# Mutating a minibinder against MobC

A single phenylalanine sits among the leucines, isoleucines and polar side chains of a largely helical site on our target, the plasmid mobilization relaxosome protein MobC from Bacteroidota. Every structure and outcome here comes from computation, with nothing measured at the bench.

Target sequence: MPRPVKTDDDKRKLVIRLRVSSSEKSLIWQLAKSAGKTPSDFLRGLAIGAKPARSVPTLDREILLKILSELGKQGSNLNQIARELNRRQDHDEHDRDGWTGIDKKQFNHVLEHTDELRALIMEALAV

Starting binder, 68 residues: MDEDERIKDYIDFLAAFIRLAIAFMRNPTEERLRKIREAVRGNPKFFQSGEALADLLEEALRRRERRR

A model of the two together, with the target as the first chain:
Amino acid sequence: MPRPVKTDDDKRKLVIRLRVSSSEKSLIWQLAKSAGKTPSDFLRGLAIGAKPARSVPTLDREILLKILSELGKQGSNLNQIARELNRRQDHDEHDRDGWTGIDKKQFNHVLEHTDELRALIMEALAV
Amino acid sequence: MDEDERIKDYIDFLAAFIRLAIAFMRNPTEERLRKIREAVRGNPKFFQSGEALADLLEEALRRRERRR
């Protein structure tokens, strides 16, 4: 995915500072990571409330953020599983034992659907 | 051995759960919530967060109905 071009004329030259507790910082970082965004992009999107065309009904923001957090945990689990299964396959050159009865196509569909669910939640959050 | 079977079962569960969750996000109804809860309760061994997520979705639906 190409990174967007940043310019000095993009008008993001100003800084807003927030004081947060350690737990608040950890939660903000976790939510931003679950959303696939930097903390700055995540917070700015939530605060400004940009409203693209929506394909989902509105749900409570607090509940959506909790759902996003749980989805991030499942995504982390999936990534760990993929790394382990790929590690096994690399050690077992001509054997399917690395992915042992696990269909890579089904696994990739789960990843795609996880990304779709994340996008729906982000759309509902207007970020 | 049992880990590999557990991984396969987890992937199968998550595939079903995420499909149901996507349907719920597109149209939150009691029927779609019920299907999510059934899937979660049918697979308690995979992690407690699945049940917690279903509870969060139920709360979201109740809040929407109270706000109309």
């Amino acid at each position: 995915m190409p990174r967007p071009v940043k310019t000095d004329d993009d008008k993001r030259k100003l800084v807003i500072r927030l004081r947060v507790s350690s737990s608040e910082k950890s939660l903000i970082w976790q939510l931003a990571k679950s959303a696939g965004k930097t903390p700055s992009d995540f917070l700015r999107g939530l605060a400004i409330g940009a409203k693209p065309a929506r394909s989902v009904p509105t749900l409570d923001r607090e509940i959506l953020l909790k759902i996003l957090s749980e989805l991030g945990k499942q995504g982390s689990n999936l990534n760990q599983i993929a790394r382990e299964l790929n590690r096994r396959q690399d050690h077992d050159e001509h054997d399917r034992d690395g992915w042992t009865g696990i269909d890579k196509k089904q696994f990739n569909h789960v990843l795609e659907h996880t990304d779709e669910l994340r996008a729906l939640i982000m759309e509902a959050l207007a970020v | 051995m049992d880990e590999d079977e557990r991984i396969k079962d987890y992937i199968d569960f998550l595939a079903a759960f995420i499909r149901l969750a996507i349907a719920f996000m597109r149209n939150p109804t009691e029927e779609r919530l019920r299907k999510i809860r059934e899937a979660v309760r049918g697979n308690p061994k995979f992690f407690q967060s699945g049940e917690a997520l279903a509870d969060l979705l139920e709360e979201a639906l109740r809040r929407r109905e109270r706000r109309r």

The binder's first helix runs from a salt bridge with target Arg88, past that phenylalanine, Phe107, to target Leu117 and Leu120. The following loop meets target Pro57, and the third helix lies along target Ile63 and Ile67. Each step mutates the working design, meaning the best binder so far, and only improvements are carried forward.

## Step 1: p.Leu53Val

With p.Leu53Val, predicted binding is essentially unchanged. In the third helix, leucine rests against target Ile67, whereas the shorter valine meets Glu70, and binder Ile18 loses target Thr114. The exchange brings no advantage, so leucine stays.

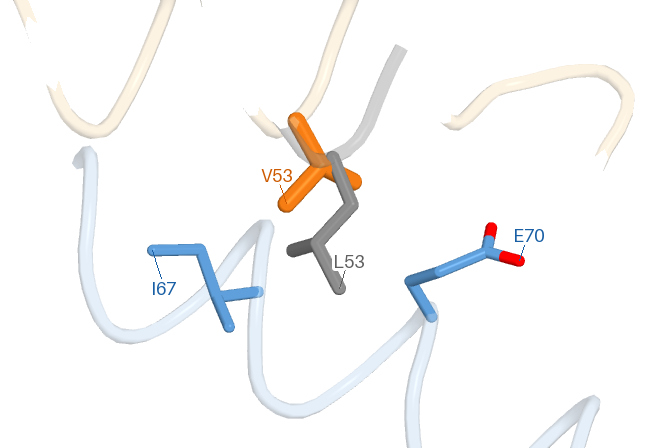
The p.Leu53Val site, with the old side chain gray, the new one orange, and target Ile67 and Glu70 blue. Here and below, any dashes link polar atoms that lie close in one sampled model; the text counts only contacts that most of the models share.

## Step 2: p.Glu3Trp/p.Ile7Val

The pair p.Glu3Trp/p.Ile7Val leaves predicted affinity about where it was. Early in the first helix, Glu3 only grazes target Arg88, while tryptophan spreads over Glu84, Leu85 and Arg88. Binder Val7 retains target Ile81 and Ile102, but Met25 loses target Leu120. Covering more surface yields no net gain here.

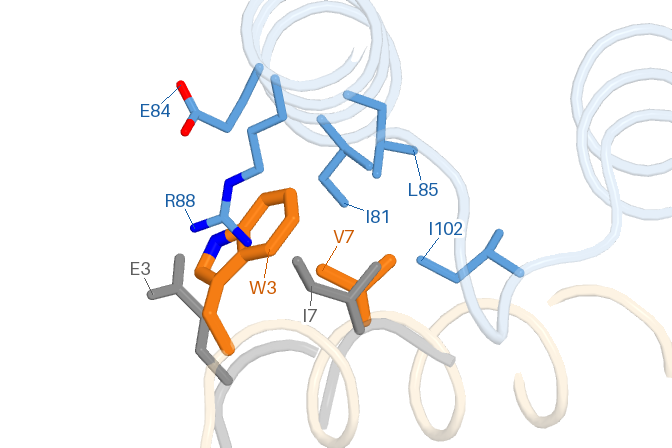
The p.Glu3Trp/p.Ile7Val pair beside target Ile81, Glu84, Leu85, Arg88 and Ile102.

## Step 3: p.Pro28Thr/p.Arg63Ala

The calculation strongly disfavors p.Pro28Thr/p.Arg63Ala. Beforehand, the loop proline sits against target Pro57, and the third-helix arginine forms a salt bridge with target Asp60. The mutant cannot be placed reliably, so there are no new contacts to read. A looser loop, the missing charge, or both could be responsible.

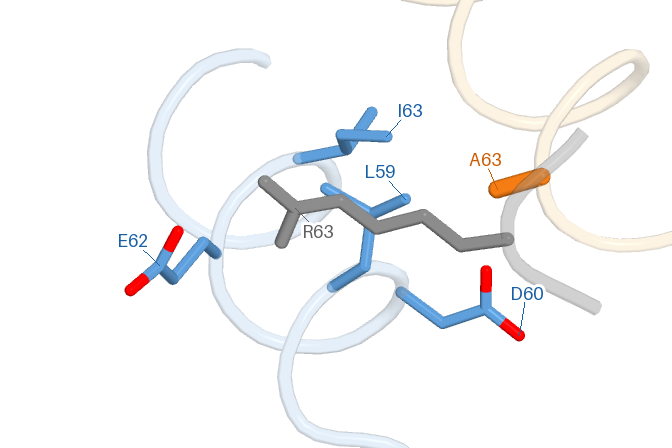
The p.Arg63Ala site with target Leu59, Asp60, Glu62 and Ile63.

## Step 4: p.Ala21Asn

Introducing p.Ala21Asn makes little difference to the modelled interaction. Alanine and asparagine both touch target Leu117 from the first helix, suggesting that this position has room for a larger, polar group without profiting from it.

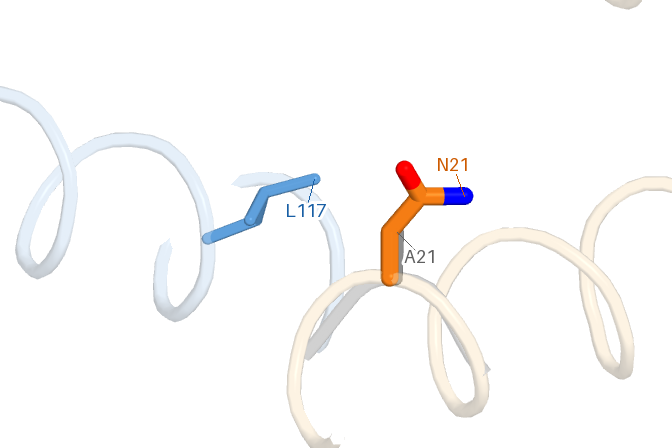
The p.Ala21Asn mutation next to target Leu117.

## Step 5: p.Ile22Lys

Predicted affinity is lower with p.Ile22Lys. This first-helix isoleucine nestles among target His113, Glu116, Leu117 and Leu120. Lysine keeps both leucines, hydrogen-bonds to His113 and pairs with Glu116. However, binder Arg26 loses its own bridge to that glutamate, and binder Met25 trades target Leu120 for Val56. The new charge probably just displaces an existing partner while sacrificing isoleucine's hydrophobic fit.

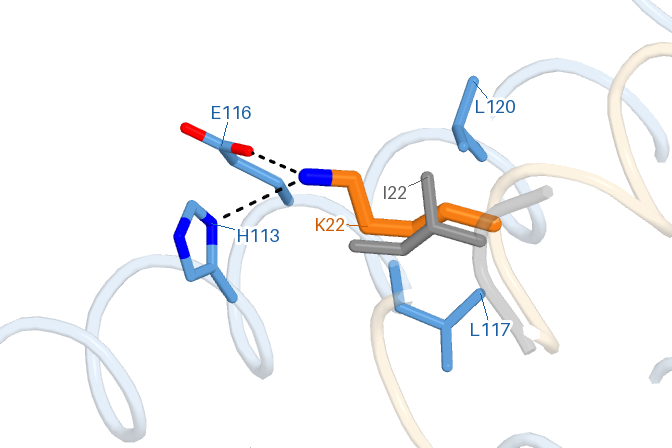
The p.Ile22Lys mutation among target His113, Glu116, Leu117 and Leu120.

## Step 6: p.Leu53Glu

The calculation is roughly indifferent to p.Leu53Glu. Leucine's contact with target Ile67 gives way to a carboxylate near the like-charged Glu70. Gains elsewhere may offset the repulsion: binder Leu56 takes up target Ile67, Ala60 reaches target Leu59, and Tyr10 hydrogen-bonds to target Asn77.

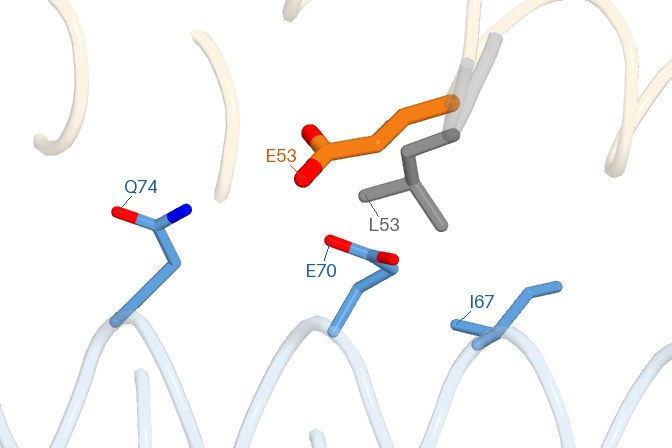
The p.Leu53Glu site with target Ile67, Glu70 and Gln74.

## Step 7: p.Ile11Trp/p.Phe47His

With p.Ile11Trp/p.Phe47His, the modelled interaction gets much weaker. First-helix Ile11 lies against target Gln106 and Phe107, and tryptophan adds Leu78, Ile102 and Val110. Yet binder Ile7, Asp12 and Ile18 let go of target Ile102, Gln106 and Leu117, respectively. In the third helix, histidine fails to keep phenylalanine's contact with target Gln74. The indole may lever the first helix out of position, but either mutation could carry the penalty.

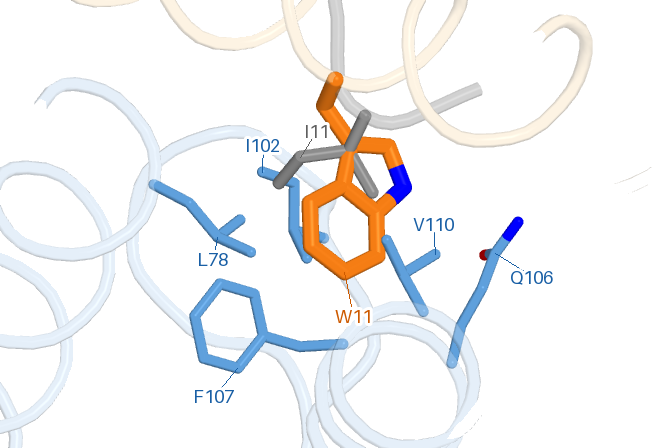
The p.Ile11Trp mutation among target Leu78, Ile102, Gln106, Phe107 and Val110.

## Step 8: p.Ile7Tyr/p.Met25Trp

Predicted binding holds about level after p.Ile7Tyr/p.Met25Trp. Tyrosine keeps target Ile81 and swaps Ile102 for Leu85. At the far end of the first helix, tryptophan retains methionine's contacts with target Leu64, Leu120 and Ile121 but drops Leu59. Other contacts come and go, and the two rings seem to be accommodated without net benefit.

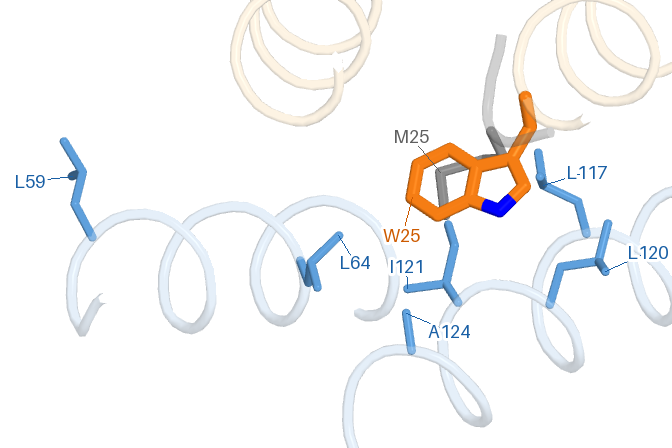
The p.Met25Trp site with target Leu59, Leu64, Leu120 and Ile121.

## Step 9: p.Glu3Arg/p.Ile22Val

The combination p.Glu3Arg/p.Ile22Val is expected to reduce affinity. Arginine gives the previously peripheral position 3 a salt bridge to target Glu84. Valine keeps target Glu116 and Leu117 but no longer reaches His113 or Leu120, and binder Ile18 loses target Thr114 and Leu117. Thinner packing is the likelier cause, though the mutations are not separated.

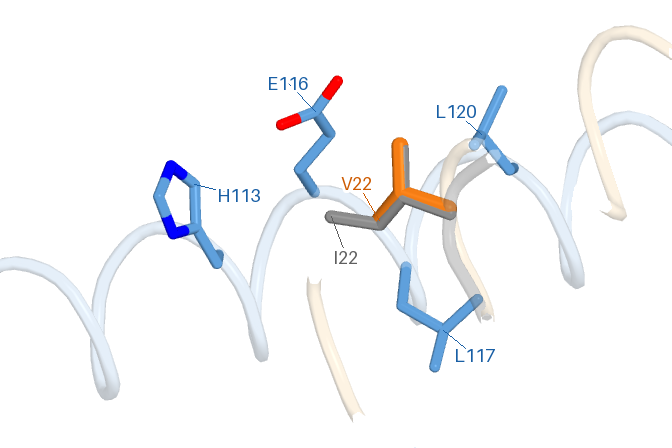
The p.Ile22Val mutation facing target His113, Glu116, Leu117 and Leu120.

## Step 10: p.Ala21Phe/p.Ile22Ala

Predicted binding is reduced by p.Ala21Phe/p.Ile22Ala. Phenylalanine adds target Ile67 to the existing Leu117 contact, but alanine holds none of isoleucine's partners steadily. Binder Arg26 also disengages from target Glu116 and Leu120, and Ile18 from target Leu117. Bulk next door apparently cannot replace a well-fitted side chain at position 22.

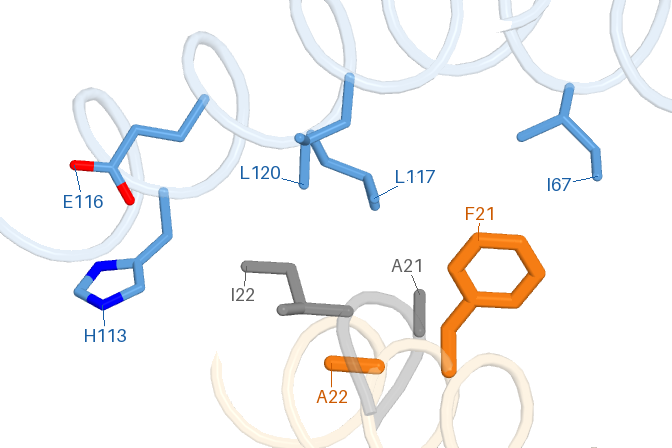
The p.Ala21Phe/p.Ile22Ala pair with target Ile67, His113, Glu116, Leu117 and Leu120.

## Step 11: p.Pro28Ile

On its own, p.Pro28Ile is heavily disfavored by the calculation. Proline leans on target Pro57, whereas the isoleucine variant has no dependable docking arrangement. Since the threonine-containing mutant of step 3 behaves likewise, proline's restricted backbone probably shapes the binder loop in a way that hydrophobicity alone cannot.

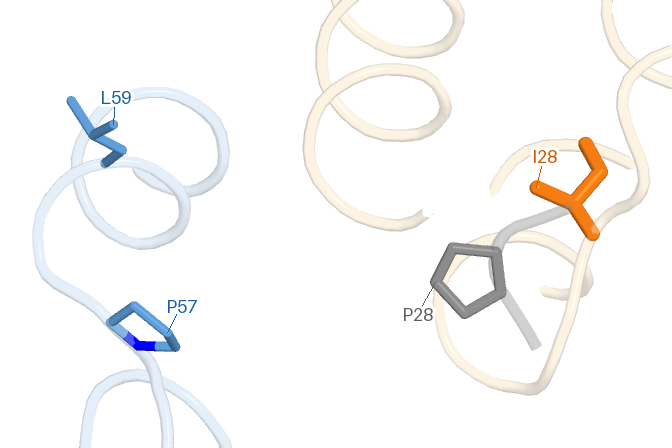
The p.Pro28Ile site beside target Pro57 and Leu59.

## Step 12: p.Lys8Asn/p.Met25Phe

The modelled interaction is about as strong with p.Lys8Asn/p.Met25Phe as without. First-helix Lys8 merely brushes a target loop, while asparagine hydrogen-bonds to its backbone at Gly101 and Asp103 and touches Ile102. Phenylalanine exchanges target Leu59 and Leu120 for Ile67 and Leu117. Binder Asp12 now approaches target Asp103, a repulsion that may cancel any gain.

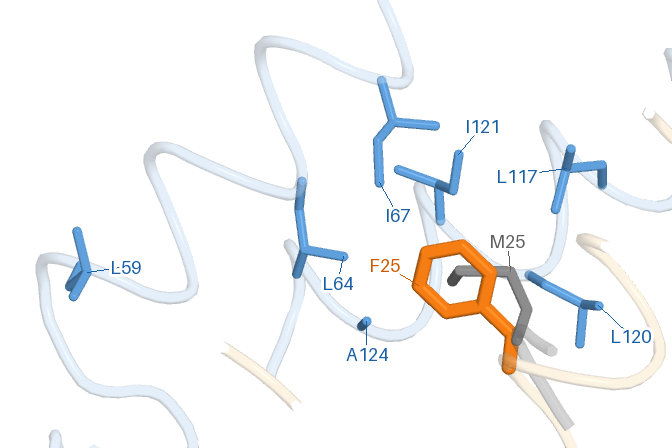
The p.Met25Phe mutation among target Leu59, Leu64, Ile67, Leu117, Leu120 and Ile121.

## Step 13: p.Lys8Gln/p.Met25Ile

Predicted binding is improved by p.Lys8Gln/p.Met25Ile, and both mutations enter the working design. Where lysine hardly engages, glutamine hydrogen-bonds to target Gln106 and the backbone of Asp103. Isoleucine covers less than methionine, keeping target Leu120 and Ile121, while binder Ile22 loses target Leu120. The amide's hydrogen bonds are an appealing explanation, but neither mutation is tested alone.

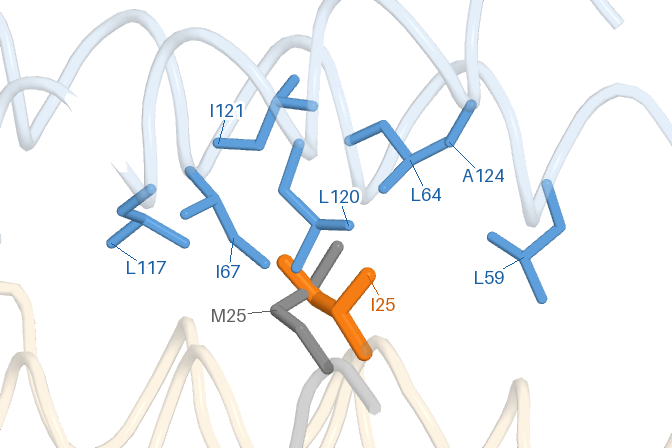
The p.Met25Ile site with target Leu59, Leu64, Leu120 and Ile121.

## Step 14: p.Ile11Tyr/p.Leu56His

With p.Ile11Tyr/p.Leu56His, predicted affinity is far lower. Tyrosine adds target Ile102 and Val110 to isoleucine's partners, and third-helix histidine meets target Ile63 and Lys66 just as leucine does. Binder Arg26 loses target Leu120, and Leu53 loses target Ile67. These shifts hardly explain so large a drop. As in step 7, an aromatic at position 11 is suspect, but it again has a companion mutation.

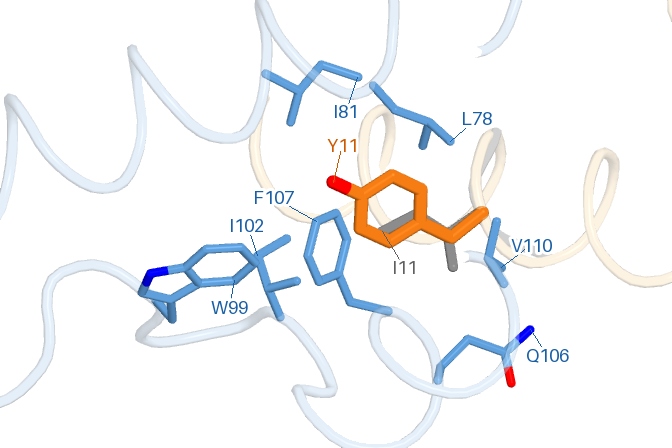
The p.Ile11Tyr mutation near target Ile102, Gln106, Phe107 and Val110.

## Step 15: p.Tyr10His/p.Ala21Glu

No clear change in affinity is expected from p.Tyr10His/p.Ala21Glu. First-helix Tyr10 hydrogen-bonds to target Gln74 and Asn77 and lies against Ile81, which histidine only skims. Glutamate preserves alanine's contact with target Leu117. The tyrosine's bonds look dispensable here, perhaps because new contacts, including binder Arg19 on target His113, compensate.

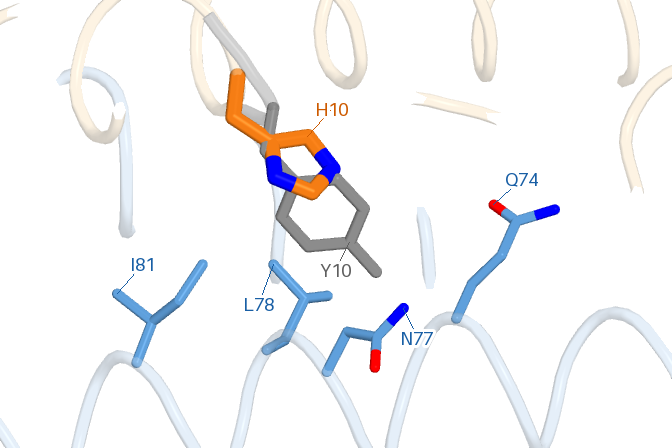
The p.Tyr10His site with target Gln74, Asn77, Leu78 and Ile81.

## Step 16: p.Leu53Ile

The isomer swap p.Leu53Ile leaves predicted binding much the same. Like valine, isoleucine meets target Glu70 in place of Ile67, which binder Leu56 picks up. Both beta-branched side chains thus trade one partner for another, and the working design keeps leucine.

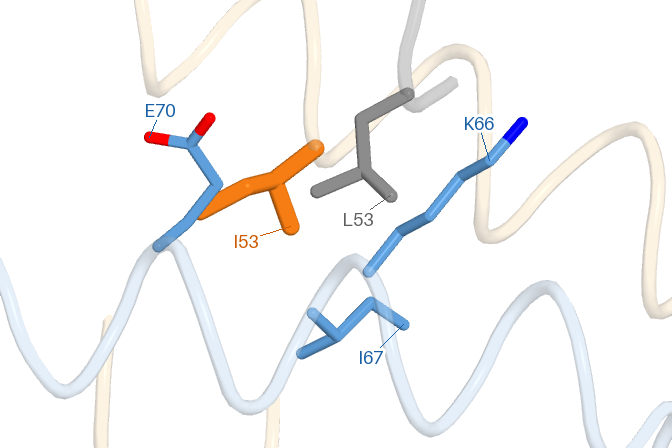
The p.Leu53Ile mutation beside target Lys66, Ile67 and Glu70.

## Step 17: p.Leu53Met

The modelled interaction gets stronger with p.Leu53Met, which joins the working design. Methionine keeps leucine's contact with target Ile67 and also reaches Glu70. Its flexible, uncharged chain plausibly spans what valine, isoleucine and glutamate do not. Wider adjustments may matter too: binder Ile25, Pro28 and Leu56 gain target Leu59, Pro57 and Ile67, respectively, while some other contacts lapse.

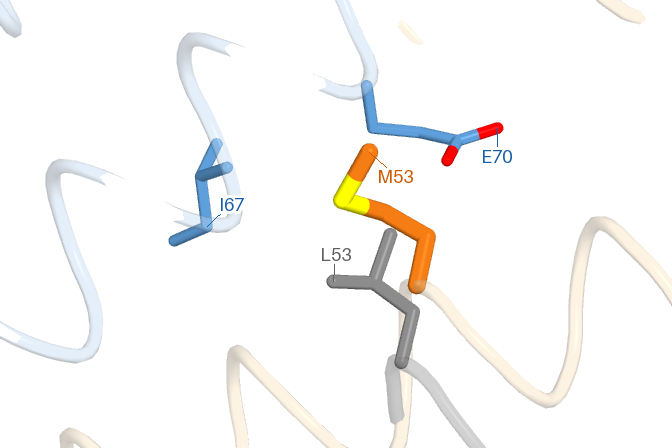
The p.Leu53Met site with target Ile67 and Glu70, the old binder superimposed on the new pose.

## Step 18: p.Arg64His

The mutation p.Arg64His is disfavored by the calculation. Late in the third helix, arginine lies along target Pro57 and Leu59 and hydrogen-bonds to the Thr58 backbone. Histidine preserves that bond and the Leu59 contact but misses Pro57, so arginine's length appears to matter.

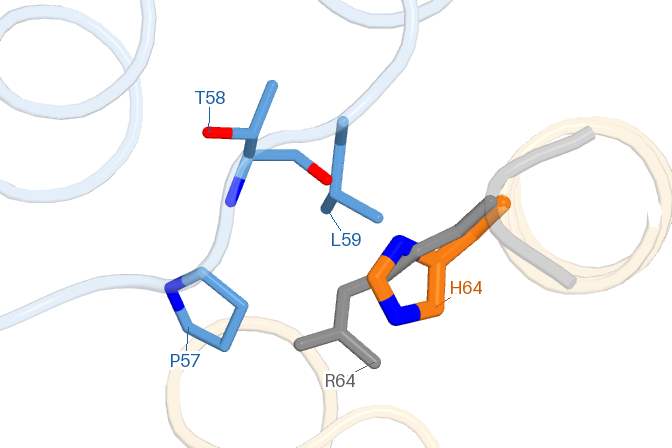
The p.Arg64His mutation alongside target Pro57, Thr58 and Leu59.

## Step 19: p.Ala21Thr/p.Arg26Lys

Predicted affinity falls with p.Ala21Thr/p.Arg26Lys, and neither is kept. Threonine firms up alanine's now marginal contact with target Leu117. At the end of the first helix, lysine retains target Leu120 but lacks arginine's salt bridge to Glu116, and binder Ile25 loses target Leu59. Given the earlier tolerance at position 21, the missing bridge is the more plausible cause, though it is not isolated.

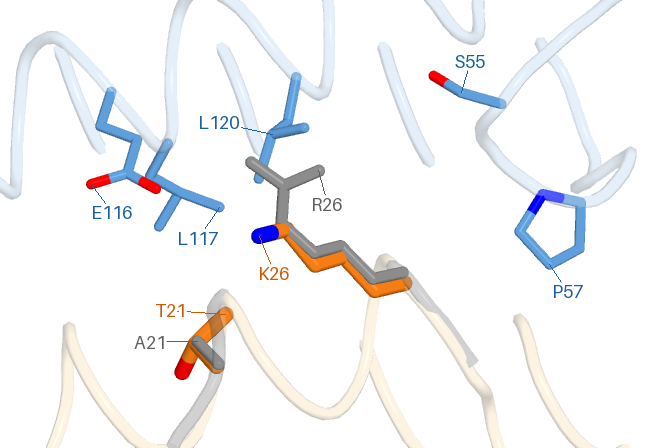
The p.Ala21Thr/p.Arg26Lys pair with target Glu116, Leu117 and Leu120.

## The design with p.Lys8Gln/p.Met25Ile/p.Leu53Met

The best design overall carries p.Lys8Gln/p.Met25Ile/p.Leu53Met. Its predicted binding is greatly improved over the start, and its interface is modelled with confidence.

Final sequence: MDEDERIQDYIDFLAAFIRLAIAFIRNPTEERLRKIREAVRGNPKFFQSGEAMADLLEEALRRRERRR

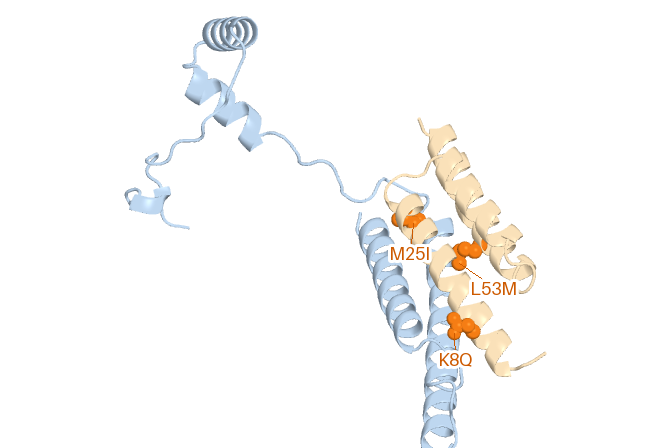
The whole complex, with the target pale blue, the binder pale orange and the side chains of p.Lys8Gln/p.Met25Ile/p.Leu53Met as orange spheres.

## What MobC wants from a binder

The predictions favor an aliphatic face on the first helix: Ile11 against target Phe107, Leu14 against target Leu78 and Val110, and Ile18 and Ile22 against target His113 and Leu117. Polar anchors flank it, with Asp4 pairing with target Arg88 and Arg26 with target Glu116. Binder Gln8, bonding to target Asp103 and Gln106, is favored together with Ile25.

Beyond that helix, they favor proline at binder position 28, methionine at 53 across target Ile67 and Glu70, and a long arginine at 64 along the target's Pro57 loop. Binder Arg63 and Arg67 complement target Asp60, although their individual worth is untested.

The calculations argue against replacing binder Pro28 or shortening Arg64, and against making position 22 charged. Less certainly, because the evidence comes from paired mutations, they discourage a smaller residue at 22, aromatics at 11 and lysine at 26. Binder positions 3 and 21 appear permissive, but extra contacts there bring no evident gain in predicted affinity.